The target is a helix-turn-helix transcriptional regulator from Actinomycetes, possibly a single domain of it.

Target sequence: MIDGSCQTFVSDCQVRAAAELINHAWDPVVLSALRLGPTRRKELLMRIAGVSDKVLTQALQRLQARGLVVKVSSTDQASGRAGVVYQLSMLGESFANGPLAQLAQWAADNQDELVGPSATS

Starting nanobody, numbered sequentially: EVQLVESGGGLVQAGGSLRLSCVASGITVSTAYLAWYRQPPGNERDWVATISPTRLLYADSVKGRFTVSRDNAKNTLYLQMNSLEPEDTATYYCWDYQRRIWGQGTLVTVSS

Predicted starting complex, target first:
């Protein structure tokens, strides 16, 4: 008998744990943006249309807390200034290129059914 | 077929220099998002540098000592390593972010 936190159903705890990685709408967007390598915060802010500075900070904090994103010290060749880049961890790479990519593909494959057959444009 | 092949590794004394090459096939180096990573013995792979069409970033541990460049005519990415330290001993890998492909690696050993 599992005491309190999980049900006895085969995938109940695992499904919940996976869903919580993308519970906030911006978290998967940040993960996707980081698939192209280490990125400075300013570049993330420009790359992700519509995200506010505060929302990006919160997303990066959550993703770091979950071990999906890491901060690394870096020097910009052009400026010579030290700074921070964000990149996917090994776990973050696994998630972003596996399950997250599969969710995106499933949504693309089912787009017509999700938006309804009466949509014409 | 897409492939990355590193070469140029070897044994070098501390303070020395070495240039690594990563020859690409099926990937156009001038438009690709590529990186150098290294794996010290018994450790995980560490990021060294990233080059894309628009920017070039270095990990602080190699700033001022390592330089990334490319030769588009030879479709090759280079890593020039100067002022080598024993801590730079590792297998060095080329990585393509878009295709998620590693090279086979080339071993660099820096002796004191």
């Amino acid at each position: 008998m599992i005491d309190g936190s999980c049900q006895t159903f085969v995938s109940d705890c695992q499904v919940r744990a996976a869903a919580e990685l993308i519970n906030h709408a911006w978290d998967p967007v940040v993960l996707s943006a980081l698939r192209l390598g280490p990125t400075r915060r300013k570049e993330l802010l420009m790359r992700i249309a519509g995200v506010s500075d505060k929302v990006l900070t919160q997303a990066l904090q959550r993703l770091q807390a979950r071990g999906l994103v890491v901060k690394v010290s870096s020097t910009d060749q052009a400026s010579g200034r030290a700074g921070v880049v964000y990149q996917l961890s090994m776990l973050g790479e696994s998630f972003a290129n596996g399950p997250l990519a599969q969710l995106a593909q499933w949504a693309a494959d089912n787009q017509d059914e999700l938006v309804g057959p009466s949509a014409t444009s | 077929e897409v492939q990355l092949v590193e070469s140029g590794g070897g044994l070098v004394q501390a303070g020395g220099s070495l240039r690594l090459s990563c020859v690409a096939s099926g990937i156009t180096v001038s438009t690709a998002y590529l990186a150098w990573y290294r794996q010290p013995p018994g450790n995980e792979r560490d990021w060294v540098a990233t080059i894309s069409p628009t920017r070039l970033l270095y990990a602080d541990s190699v700033k001022g000592r390592f330089t990334v460049s490319r030769d588009n005519a030879k479709n090759t990415l280079y890593l020039q390593m100067n002022s080598l330290e024993p801590e730079d001993t590792a297998t060095y890998y080329c990585w393509d972010y878009q295709r998620r492909i590693w090279g086979q690696g080339t071993l660099v050993t820096v002796s004191s």

All structures here, and every gain, loss or tie in binding, are computed estimates rather than measurements.

Problem: What follows from changing the nanobody's leucine 57 to tryptophan in CDR2 and arginine 100 to glutamine in CDR3?

Solution: Predicted binding is reduced, and the design cannot be placed reliably. In the parent, Leu57 only grazes the target, while Arg100 forms a salt bridge with target Glu93, which neutral glutamine cannot do. Either substitution could be responsible.

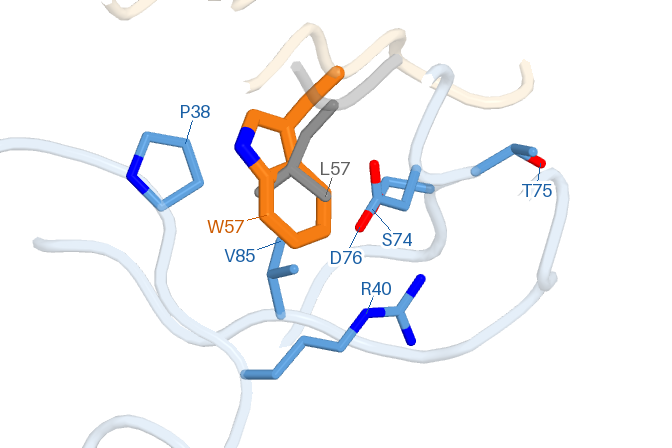
Leucine 57 to tryptophan near target Pro38, Asp76 and Val85, with the old side chain gray, the new one orange and target residues blue. Only one of the repeated predictions is pictured each time, with dashes for its possible hydrogen bonds; the text goes by what most predictions agree on, which may be fewer bonds.

Problem: What about arginine 100 to lysine alone?

Solution: This reduces predicted binding, leaving no dependable pose. Besides pairing with target Glu93, Arg100 hydrogen-bonds to the target's Arg35 backbone and rests against its Asn97. Lysine keeps the charge, so arginine's reach or flat guanidinium group probably matters.

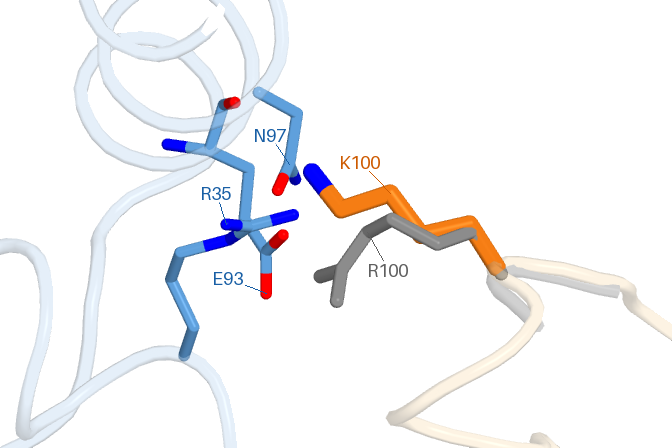
Arginine 100 to lysine, overlaid on the parent's pose, with target Arg35, Glu93 and Asn97.

Problem: How does leucine 56 to glutamine, in CDR2, fare?

Solution: Predicted binding is reduced. Leu56 lies against target Gln77, whereas the new design has no trustworthy placement. A nonpolar side chain may suit this spot better than an amide.

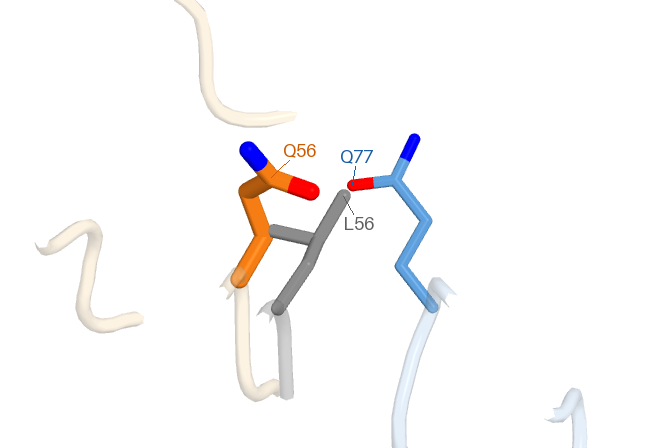
Leucine 56 to glutamine beside target Gln77.

Problem: What does tyrosine 97 to serine do in CDR3?

Solution: The design has reduced predicted binding and an uncertain pose. Tyr97 covers the target loop formed by Leu36, Gly37 and Pro38, and serine is probably too small to do the same.

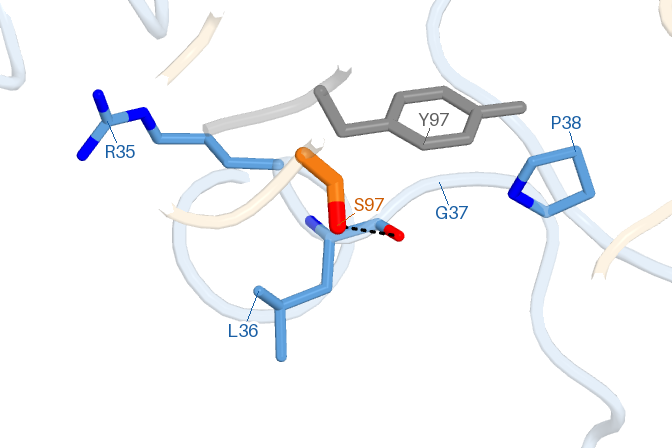
Tyrosine 97 to serine at target Leu36, Gly37 and Pro38.

Problem: And tyrosine 97 to arginine?

Solution: Again predicted binding is reduced, with no reliable complex. Arginine is long, but it puts a flexible, charged chain where a flat ring meets a largely nonpolar target loop. Size alone seems insufficient.

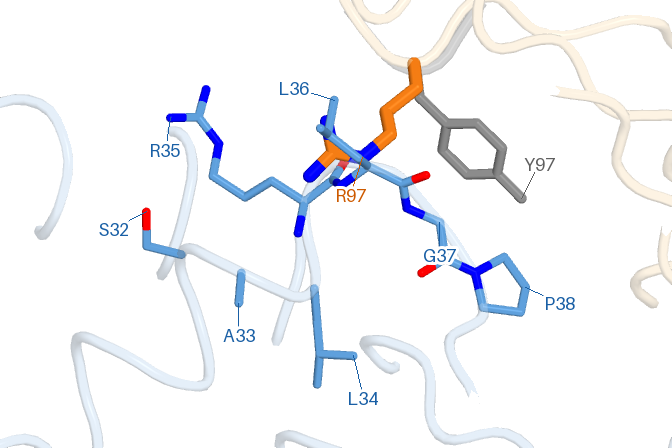
Tyrosine 97 to arginine, overlaid on the parent's pose, with target Arg35 through Pro38.

Problem: What is the effect of tyrosine 58 to glutamine in CDR2?

Solution: Predicted binding is improved, and this design becomes the parent. Like tyrosine, Gln58 makes a backbone hydrogen bond with target Thr75 and touches target Gln77. It loses a backbone bond to target Ser74, but adds packing on Thr75 and a hydrogen bond to Gln77, suggesting that an amide suits this polar patch. Elsewhere, the nanobody's Trp102 meets target Met90, while Arg100 loses its bonds to target Arg35 and Glu93.

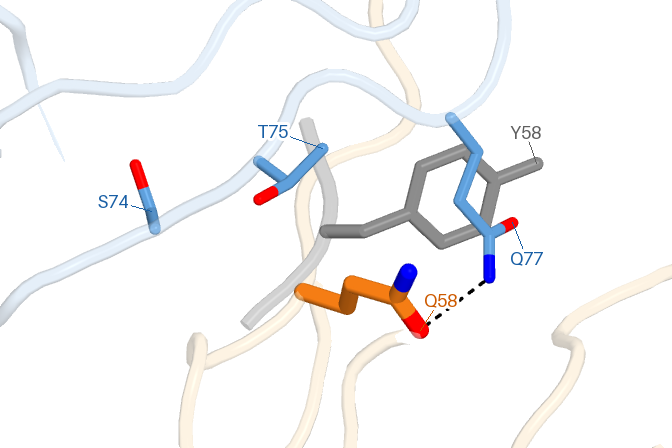
Tyrosine 58 to glutamine with target Ser74, Thr75 and Gln77.

Problem: How does this parent respond to tyrosine 97 to valine?

Solution: Predicted binding is greatly reduced. Valine keeps the contact with target Leu36 but misses Gly37 and Pro38, and more distant contacts, including Trp102 with target Met90, disappear. Together with serine and arginine, this suggests a need for a broad ring.

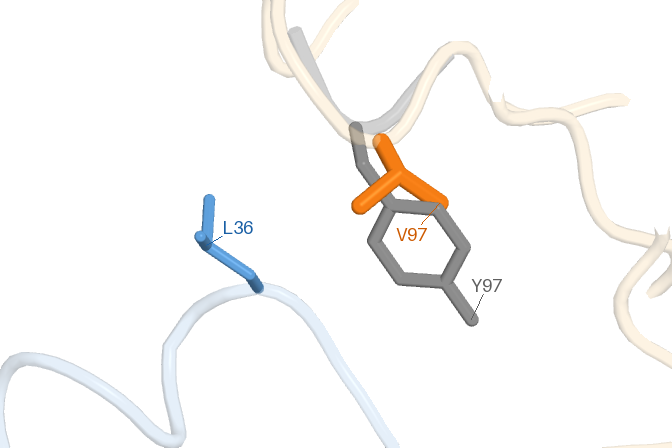
Tyrosine 97 to valine at target Leu36, with the parent overlaid on the new pose.

Problem: What happens with tyrosine 33 to phenylalanine in CDR1?

Solution: There is a large reduction in predicted binding, and the pose becomes unreliable. Tyr33 rests on target Leu36, as phenylalanine should also be able to. The missing hydroxyl has no modelled hydrogen bond to the target, so the contacts leave this unexplained.

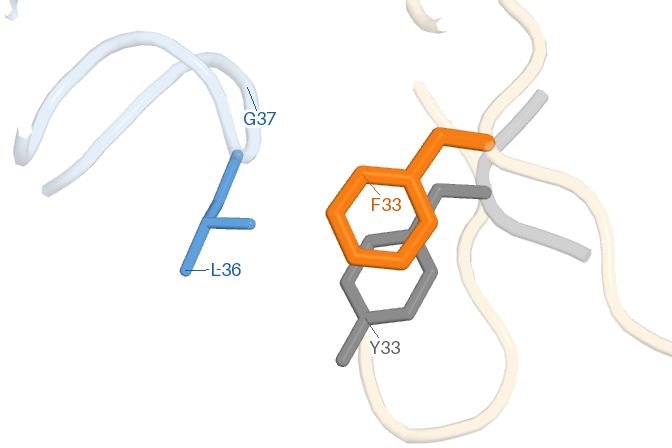
Tyrosine 33 to phenylalanine near target Leu36 and Gly37.

Problem: How does arginine 100 to lysine behave with Gln58 present?

Solution: Predicted binding is sharply reduced, with no credible placement. In this parent, Arg100 lies against target Asn97 and hydrogen-bonds to its backbone. Lysine thus does worse even with no salt bridge at stake, again pointing to arginine's shape and hydrogen bonding.

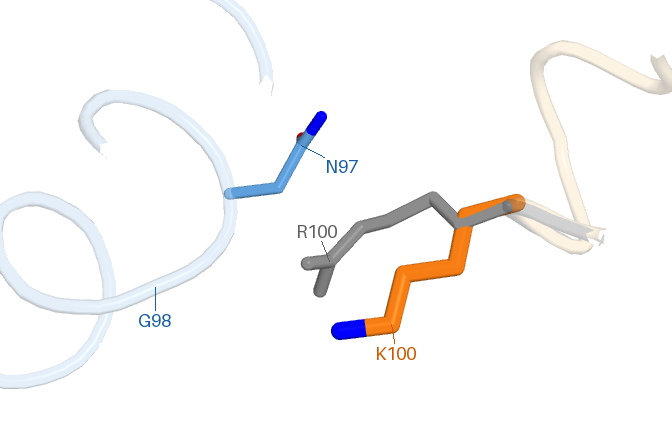
Arginine 100 to lysine, overlaid on the parent's pose, with target Asn97 and Gly98.

Problem: What comes of threonine 54 to glutamate in CDR2?

Solution: It improves predicted binding and is carried forward. Thr54 has no consistent target contact, whereas Glu54 touches target Glu43 and forms a salt bridge with target Arg47. The added length and complementary charge plausibly help. Arg100 also regains its bonds to target Arg35 and Glu93, although a few packing contacts elsewhere are lost.

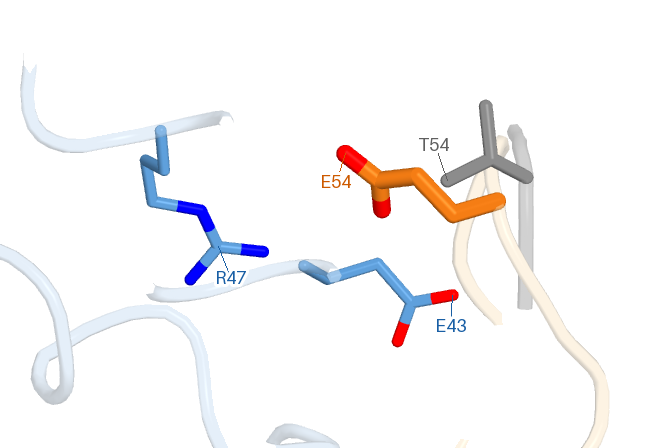
Threonine 54 to glutamate with target Glu43 and Arg47, the parent overlaid on the new pose.

Problem: Does leucine 56 to methionine make a difference?

Solution: Predicted binding is essentially unchanged, so Leu56 stays. Both residues lie against target Gln77 and share a backbone hydrogen bond with it. Unlike glutamine, methionine preserves the nonpolar character, which may be why it is tolerated.

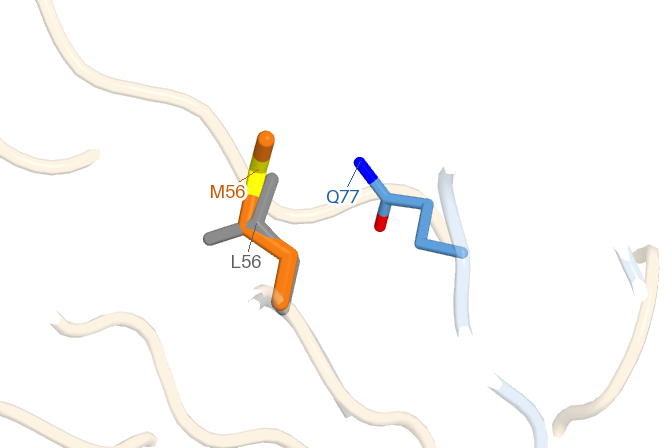
Leucine 56 to methionine beside target Gln77.

Problem: What results from arginine 55 to tryptophan in CDR2?

Solution: Predicted binding is reduced. Arg55 forms salt bridges with target Glu43 and Asp76, despite sitting near the target's positive Arg40. Tryptophan rests against target Glu43 and Arg47, but that apparently cannot make up for the lost charge pairs.

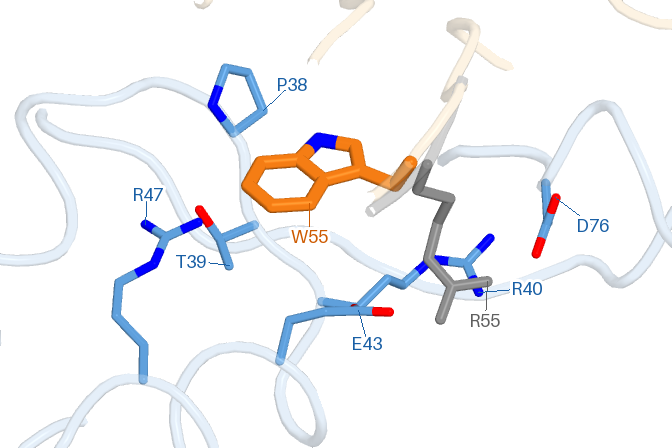
Arginine 55 to tryptophan among target Arg40, Glu43, Arg47 and Asp76.

Problem: How does glutamine 58 to histidine compare?

Solution: The design leaves predicted binding about level, and Gln58 is kept. Histidine reproduces the backbone bond with target Thr75 and both the hydrogen bond and packing with target Gln77. Either polar side chain seems to serve.

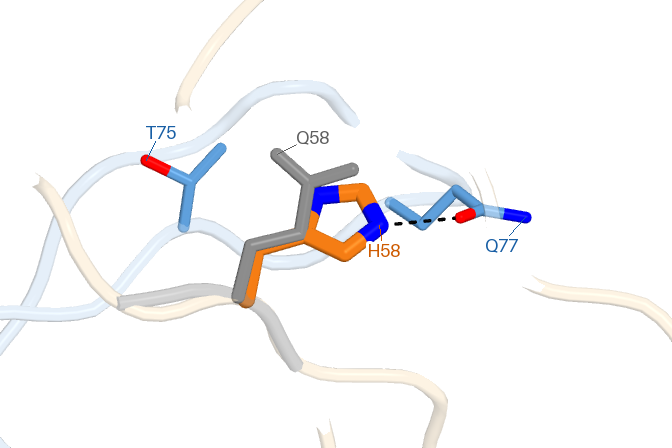
Glutamine 58 to histidine with target Thr75 and Gln77.

Problem: Where does leucine 57 to arginine lead?

Solution: It greatly reduces predicted binding, and no convincing pose emerges. In this parent, Leu57 sits against target Val85, on a strand. A long, charged side chain probably fits poorly there. The earlier tryptophan design is consistent with limited room, though it carried a second substitution.

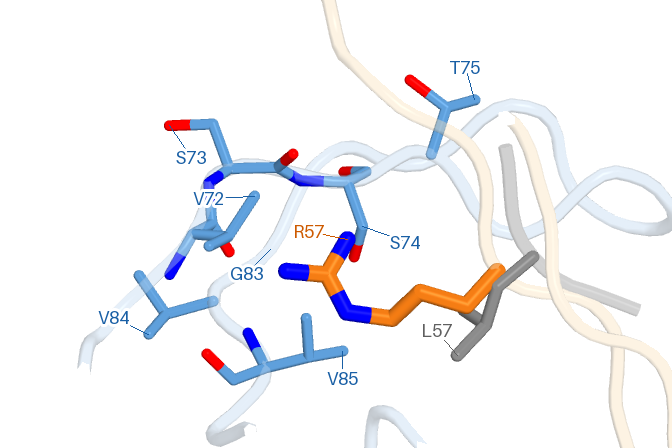
Leucine 57 to arginine, overlaid on the parent's pose, with target Val72 through Thr75 and Val85.

Problem: What about arginine 55 to tyrosine?

Solution: Predicted binding is reduced. Tyr55 hydrogen-bonds to the backbone of target Pro38 and touches target Glu43, but both of arginine's salt bridges are gone. As with tryptophan, a neutral ring seems a poor exchange for positive charge.

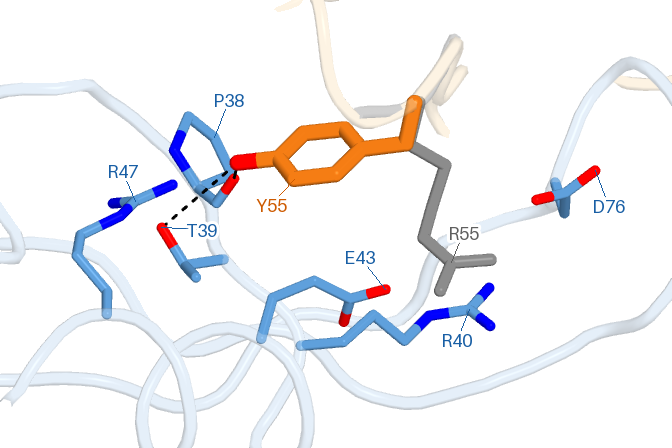
Arginine 55 to tyrosine near target Pro38, Glu43 and Asp76.

Problem: What happens when tyrosine 33 to leucine in CDR1 is combined with threonine 50 to tyrosine in CDR2?

Solution: Predicted binding is improved, and both substitutions are kept. Leu33 maintains the contact with target Leu36. Where Thr50 only brushes target Pro38, Tyr50 covers Gly37 and Pro38 and hydrogen-bonds to the Leu36 backbone. Framework residues Arg45 and Trp47 gain contacts with target Met90 and Gln87, respectively, while Glu54 loses its salt bridge. The smaller leucine may make room for the new ring, but neither substitution can be credited alone.

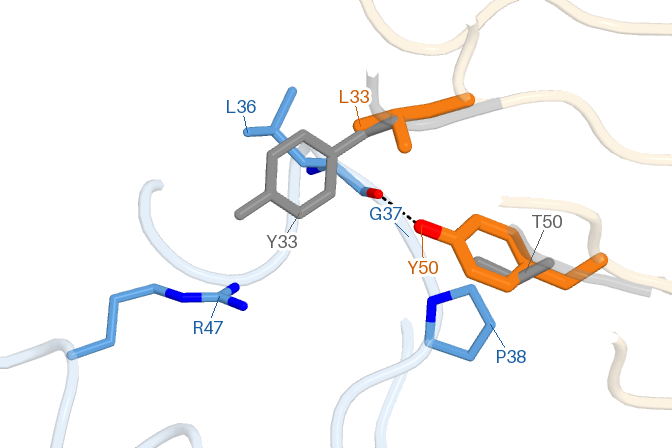
Tyrosine 33 to leucine and threonine 50 to tyrosine with target Leu36, Gly37 and Pro38.

This design is the best overall, with a confidently modelled interface and predicted binding greatly improved over the start. It carries Leu33, Tyr50, Glu54 and Gln58.

Final sequence: EVQLVESGGGLVQAGGSLRLSCVASGITVSTALLAWYRQPPGNERDWVAYISPERLLQADSVKGRFTVSRDNAKNTLYLQMNSLEPEDTATYYCWDYQRRIWGQGTLVTVSS

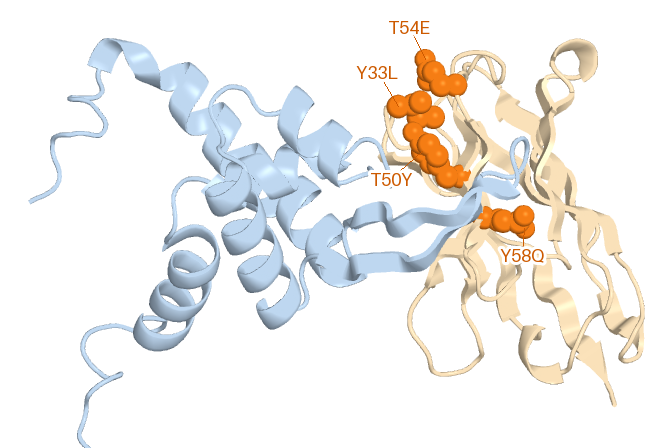
The final complex, with the target pale blue, the nanobody pale orange and side chains that differ from the start as orange spheres.

The predictions favor a binder that covers the target's Leu36 to Pro38 loop with aromatic rings: Tyr97, framework Trp47, and Tyr50 paired with Leu33. They favor arginine at 55, facing target Glu43, and at 100, against target Asn97. Along the target's Ser73 to Gln77 stretch, nanobody positions 56, 58 and 60 supply backbone hydrogen bonds, with leucine or methionine preferred at 56, leucine at 57, and glutamine or histidine at 58. Glutamate is favored over threonine at 54, although its salt bridge does not persist. The nanobody's Tyr37, Arg45 and Trp102 complete the interface around target Met90.

The predictions disfavor serine, valine or arginine at 97, neutral rings at 55, glutamine at 56 and arginine at 57. They also caution against two seemingly conservative choices, lysine at 100 and phenylalanine at 33.